Changes to an antibody Fv against Campylobacter coli TonB

The target is the C-terminal domain of Campylobacter coli TonB: EFLKEIKSAIDEALIYPRQARKMRMSGEVLVEFTWTKEKKLENLKILKPSKYDFLNKSALETIRIASKKFPQYEKTFHIKIPLVYKLS

The starting Fv, numbered sequentially along each chain: VH: QVQLVQSGAEVKKPGASVKVSCKASGYTSLLFLYNWMRQAPGQGLEWMGWIAGLNSSTKYADKFQGRVTFTLDTSISTAYMELSRLRSDDTAVYYCARAGEKDQFELAYWGQGTLVTVSS VL: DVVMTQSPLSLPVTLGQPASISCRSSQSLLDDDDDDYLHWYLQKPGQSPQLLIYKASNRFSGVPDRFSGSGSGTDFTLKISRVEAEDVGVYYCMQDDGIDDTFGQGTKLEIK

A model of the two together, with the target as the first chain:
Amino acid sequence: EFLKEIKSAIDEALIYPRQARKMRMSGEVLVEFTWTKEKKLENLKILKPSKYDFLNKSALETIRIASKKFPQYEKTFHIKIPLVYKLS
Amino acid sequence: QVQLVQSGAEVKKPGASVKVSCKASGYTSLLFLYNWMRQAPGQGLEWMGWIAGLNSSTKYADKFQGRVTFTLDTSISTAYMELSRLRSDDTAVYYCARAGEKDQFELAYWGQGTLVTVSS
Amino acid sequence: DVVMTQSPLSLPVTLGQPASISCRSSQSLLDDDDDDYLHWYLQKPGQSPQLLIYKASNRFSGVPDRFSGSGSGTDFTLKISRVEAEDVGVYYCMQDDGIDDTFGQGTKLEIK
């Protein structure tokens, strides 16, 4: 339930940088963070990086942007979620 | 909504340098490139290059390589373009621009332009 | 280096009539995602450029439907179905290969 709302905010914020696409950088970045009941983003880090530092940094920034739209909940959540950068 | 506000007009002598600022407000992100263009009086648009917010990497158009420097101060959401060894044919309006859409449409948002006049 | 060539460079048009502007690229702008990375801008007198069409055929938000873009690969066209007074200005195509951007020379549209 809450994961669906969090994932939706992340998907809305996700941007695949054009340079990364042109250089054919693709992959998956598994990120971890805490979303507190006080609406604070804490302990944001990469659990499993892609092979491209550019995508890893993009994933962290995407979470920071998306968190501005995360709902407030009655409890704190510890979240692990992949960000996927897939060439089309 | 993204707005880009540039610094005011400058008058310079040949051989000097100029530094133009471009402050972003509204939704800002390190994910976007900041592009610089110029337009000499009565002439077309000319791309000068970009700076990437994520890692401060830059690309300069060949014509400006060695004379232009882009920097970005993320703490105040401001990009800078510095052009050195100015010549009279550097007289132009200088624009910053940025993609502001999820689909990375280049140059969706433009600053108002900064006139730089180079004269003796 | 990609060279972008617009034609015509000067385009006088009678109000209410159609207008057509051509843009040709020295290299194909079709990317491996099947999009053509060619964009159209209008610079009205005394203003900054504004985006009209992105990726060859998509109108940007707020752009009237009398503007349309077409083409693929190396040849692109911007059409205005019925020119209005507010359409006066200089039209630019621009290629975006993800590394370099290149503008065409511009087409000045005037009401005759």

All structures and outcomes here are computed, and none has been confirmed by experiment.

In silico, changing heavy Ser29 to Lys in CDR-H1 should leave affinity about the same. Neither version docks convincingly, so there are no contacts to interpret, and the starting design remains the incumbent.

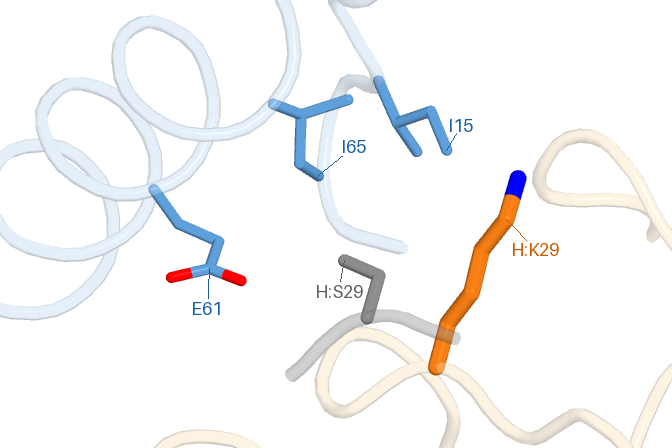
Heavy Ser29 to Lys, old side chain gray and new orange, with target Ile15, Glu61 and Ile65 in blue. In every panel, a dashed line is a polar contact in that particular model; a bond that most other predictions lack is treated as absent in the text.

The heavy Gln104 to Pro variant, in CDR-H3, is predicted to bind more weakly than the incumbent. Proline restricts the backbone, but without a reliable pose the cause stays open.

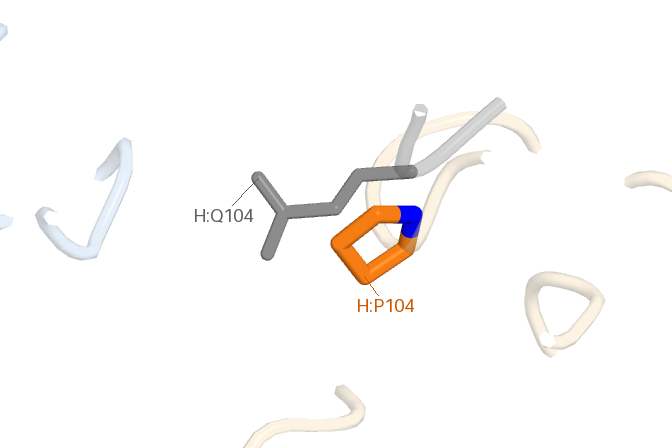
Heavy Gln104 to Pro, with the old binder laid onto the new pose.

Next, heavy Leu33 to Glu in CDR-H1, with heavy Asp103 to Asn and Phe105 to Asp in CDR-H3, versus the incumbent: the variant is modelled to bind far tighter and takes its place. A credible pose now appears. Glu33 forms a salt bridge with target Arg18 and a hydrogen bond to target Gln19, Asn103 bonds to the backbone of target Tyr16, and Asp105 has no consistent partner. An acid plausibly suits this basic helix better than leucine, though the three changes share the credit.

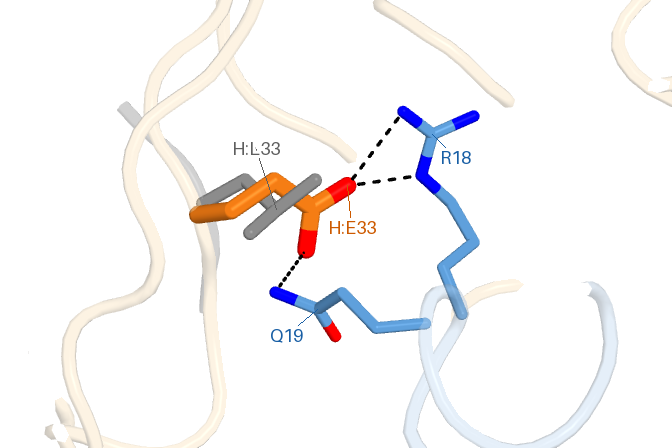
Heavy Leu33 to Glu, with target Arg18 and Gln19.

It would seem that light Tyr37 to Trp, in CDR-L1, leaves predicted affinity lower, though with some doubt. Tyrosine rests against target Arg21, whereas tryptophan lies against target Arg18, and heavy Glu33 loses its packing there. The larger ring may compete for that arginine, and tyrosine stays.

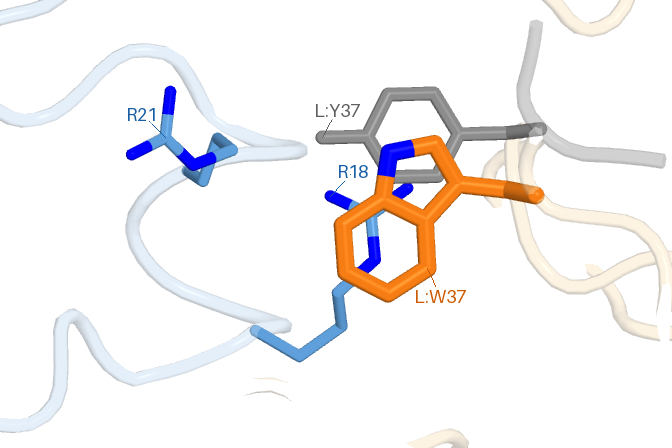
Light Tyr37 to Trp, with target Arg18 and Arg21.

With light Ile99 changed to Tyr in CDR-L3, the Fv is expected to bind less readily. Tyrosine keeps the contact with target Lys22 and adds target Met23, but heavy Trp50 loses that methionine. The ring perhaps gains its contact at a neighbour's expense.

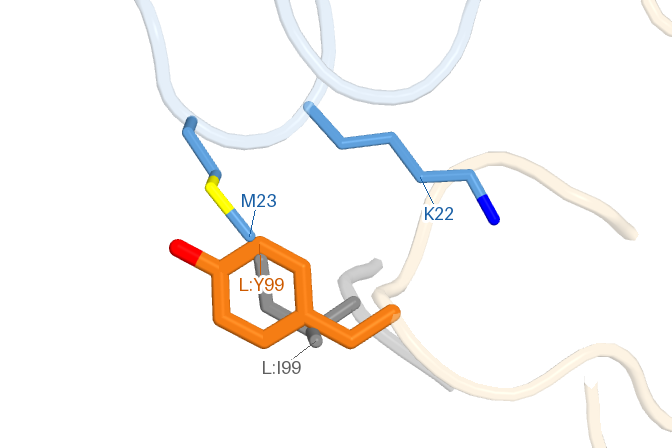
Light Ile99 to Tyr, with target Lys22 and Met23.

Should heavy Leu54 to Thr be adopted in CDR-H2, the target is predicted to be held far more weakly. Leucine lies across target Phe54, Lys57, Ser58 and Glu61, while threonine makes only a backbone hydrogen bond to Lys57. It is probably too short and polar to cover that helical face.

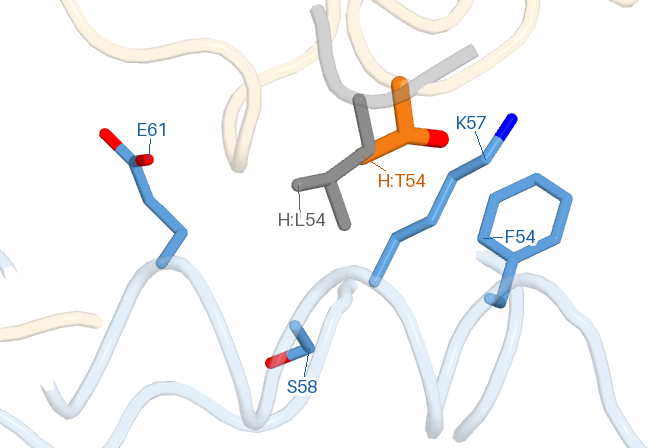
Heavy Leu54 to Thr, with target Phe54, Lys57, Ser58 and Glu61.

In silico, heavy Glu106 to Ile in CDR-H3 should raise affinity slightly, and it is carried forward. A salt bridge to target Arg18 goes, and isoleucine finds no lasting contact, but heavy Leu107 now meets Arg18 and light Ile99 reaches target Met23. Better packing nearby may just outweigh the lost charge pair.

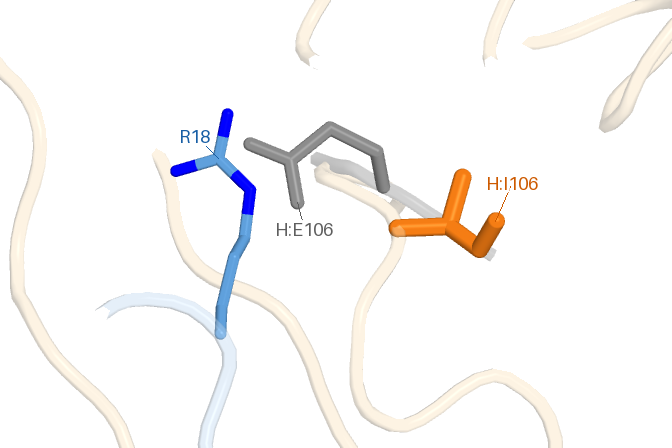
Heavy Glu106 to Ile, with target Arg18.

The heavy Leu54 to Tyr variant is expected to show far weaker binding than the incumbent. Where leucine sat against the target helix, there is now no dependable pose at all. Since threonine also fared badly, the site seems to want an aliphatic side chain of about leucine's size.

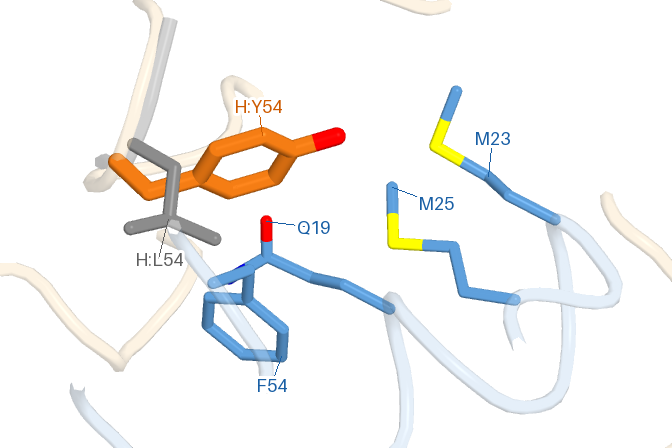
Heavy Leu54 to Tyr, the old binder laid onto the new pose, with target Gln19, Met23, Met25 and Phe54.

Now heavy Ala52 to Ser, in CDR-H2, versus the incumbent: computed binding is weaker. Both residues touch target Phe54, but with serine, heavy Leu54 loses target Glu61 and heavy Phe32 loses target Ile15. A hydroxyl beside the aromatic ring may unsettle the fit.

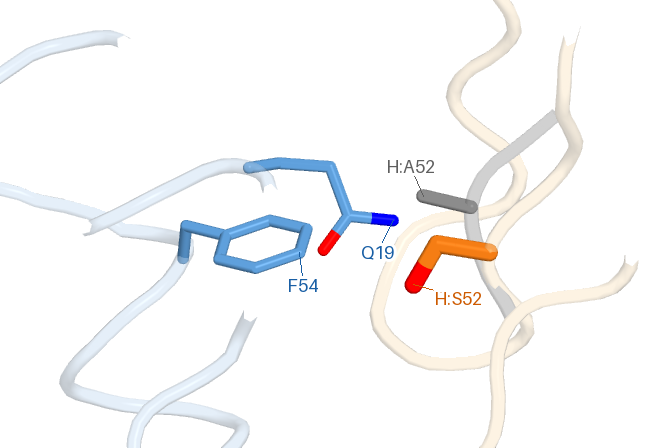
Heavy Ala52 to Ser, with target Gln19 and Phe54.

It would seem that heavy Tyr27 to Leu in CDR-H1, together with heavy Gln104 to Ile and Asp105 to Ala, leaves predicted affinity lower. Leu27 settles against target Ile65, which tyrosine only grazed, and position 104 makes no stable contact either way. In the incumbent, Asp105 has come to touch target Arg18 and pair with target Arg21, and alanine does neither. That loss is a likely cause, though it is not isolated.

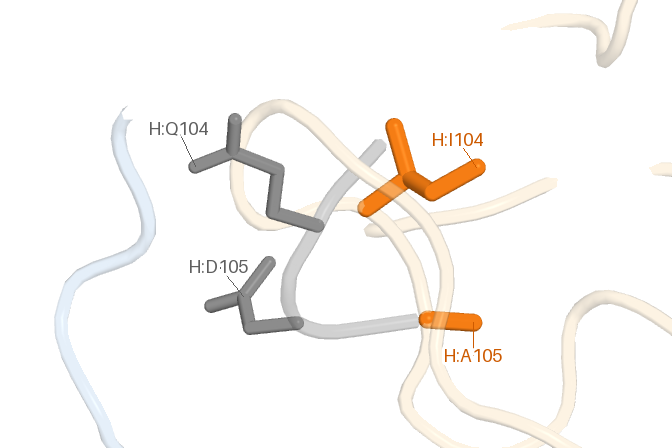
Heavy Asp105 to Ala and Gln104 to Ile, with the old binder laid onto the new pose.

With light Gly98 changed to Glu in CDR-L3, the Fv is predicted to bind more readily, and this variant becomes the incumbent. Either residue makes a backbone hydrogen bond to target Lys22, and the new acid forms no salt bridge. The gains lie elsewhere: heavy Asp105 packs against target Arg21, and light Asp97 adds a backbone hydrogen bond to target Arg24. Replacing glycine may steady the loop, and the charge may suit the basic surroundings.

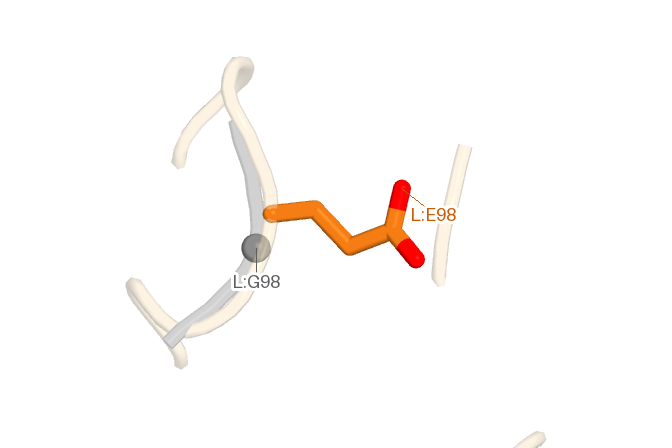
Light Gly98 to Glu in close-up.

Should heavy Asp105 to Asn, light Asp97 to Leu and light Ile99 to Ala be adopted, the target is expected to be held about equally tightly, so the incumbent stands. Salt bridges to target Arg21 and Arg24 disappear, as does the isoleucine's packing against target Met23. In return, Asn105 touches target Arg18 and bonds to the backbone of target Tyr16, while Leu97 makes a backbone bond to Arg21. The exchanges apparently cancel.

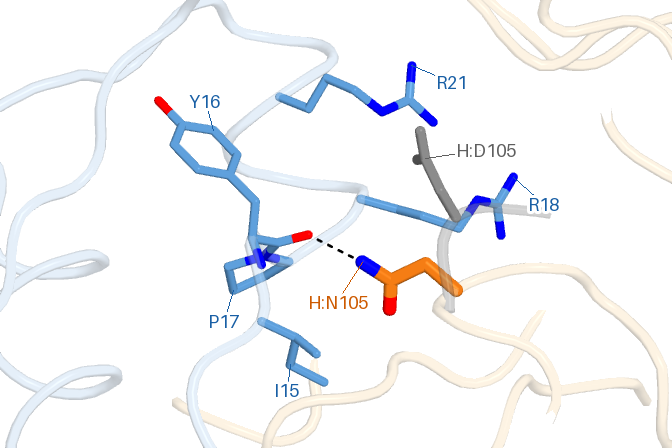
Heavy Asp105 to Asn, with target Tyr16, Arg18 and Arg21.

In silico, heavy Glu33 to Leu, Ala52 to Ser and Gln104 to Pro should together lower affinity greatly. The pose becomes unreliable, leaving no assurance of the bridge from Glu33 to target Arg18 or the contact Gln104 now makes with target Ile15. Serine and proline were each unfavorable alone in earlier backgrounds, so losing the acid cannot take all the blame.

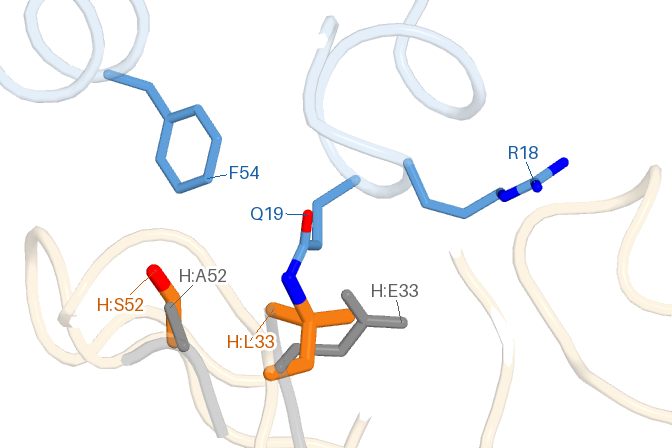
Heavy Glu33 to Leu and Ala52 to Ser, with target Arg18, Gln19 and Phe54.

The variant combining heavy Asp105 to Ser, heavy Leu107 to Asp and light Asp97 to Thr is predicted to show weaker binding than the incumbent. Asp107, in CDR-H3, swaps packing against target Arg18 for a salt bridge, but Ser105 and Thr97 give up the bridges to target Arg21 and Arg24. The earlier variant lost those two at no net cost, so the trouble may be poorer compensation here, or too many acids around Arg18.

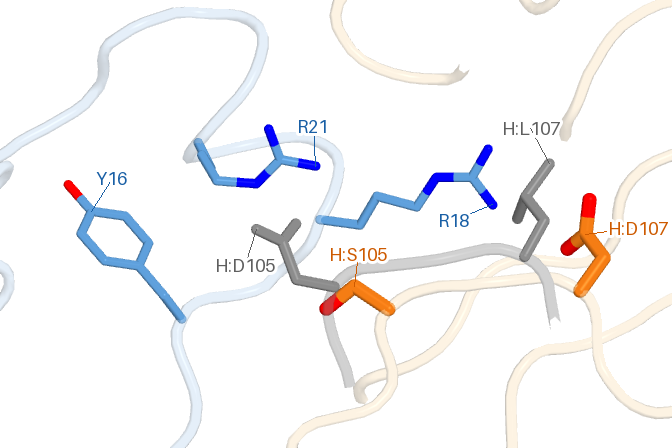
Heavy Asp105 to Ser and Leu107 to Asp, with target Tyr16, Arg18 and Arg21.

So, heavy Glu33 to Thr versus the incumbent: modelled binding is far weaker. Threonine still touches target Gln19 but no longer reaches target Arg18, and heavy Trp50 comes away from target Lys22 and Met23. This single change suggests that glutamate's reach and charge matter here.

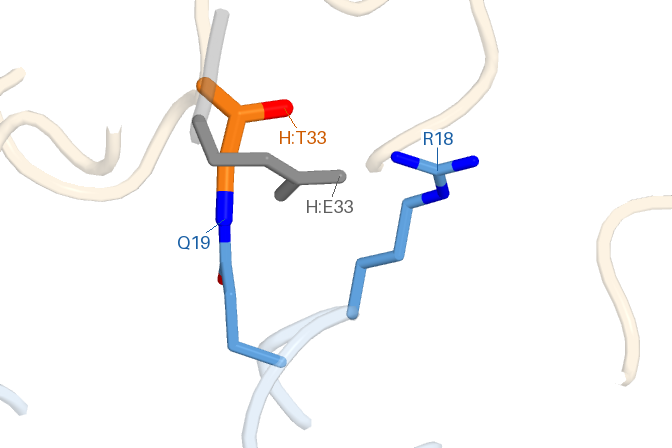
Heavy Glu33 to Thr, with target Arg18 and Gln19.

The best design carries heavy Glu33, Asn103, Asp105 and Ile106 with light Glu98. It is predicted to bind far better than the start, with moderate confidence in the interface: VH: QVQLVQSGAEVKKPGASVKVSCKASGYTSLLFEYNWMRQAPGQGLEWMGWIAGLNSSTKYADKFQGRVTFTLDTSISTAYMELSRLRSDDTAVYYCARAGEKNQDILAYWGQGTLVTVSS VL: DVVMTQSPLSLPVTLGQPASISCRSSQSLLDDDDDDYLHWYLQKPGQSPQLLIYKASNRFSGVPDRFSGSGSGTDFTLKISRVEAEDVGVYYCMQDDEIDDTFGQGTKLEIK

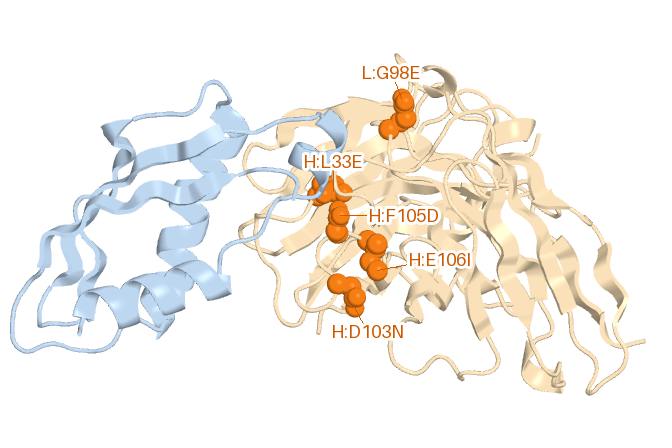
The final complex, target pale blue and binder pale orange, with side chains that differ from the start as orange spheres.

The predictions favor acids facing the target's basic stretch of Arg18, Arg21, Lys22 and Arg24. Heavy Glu33 has the strongest support. Light Asp31, Asp96 and Asp101 also form salt bridges but are untested, while heavy Asp105 and light Asp97 seem replaceable when other contacts compensate. Glutamate is preferred to glycine at light 98, yet acid is not better everywhere, since isoleucine slightly outdoes it at heavy 106.

Around these charges the predictions favor closely fitted nonpolar side chains: heavy Leu54 on the helix bearing target Phe54, heavy Leu31 and Phe32 on target Ile15, and heavy Trp50 and light Ile99 on target Met23. They disfavor shortening and neutralizing heavy Glu33, a small polar or aromatic residue at heavy 54, serine at heavy 52, and bulkier side chains at light 99 and probably light 37.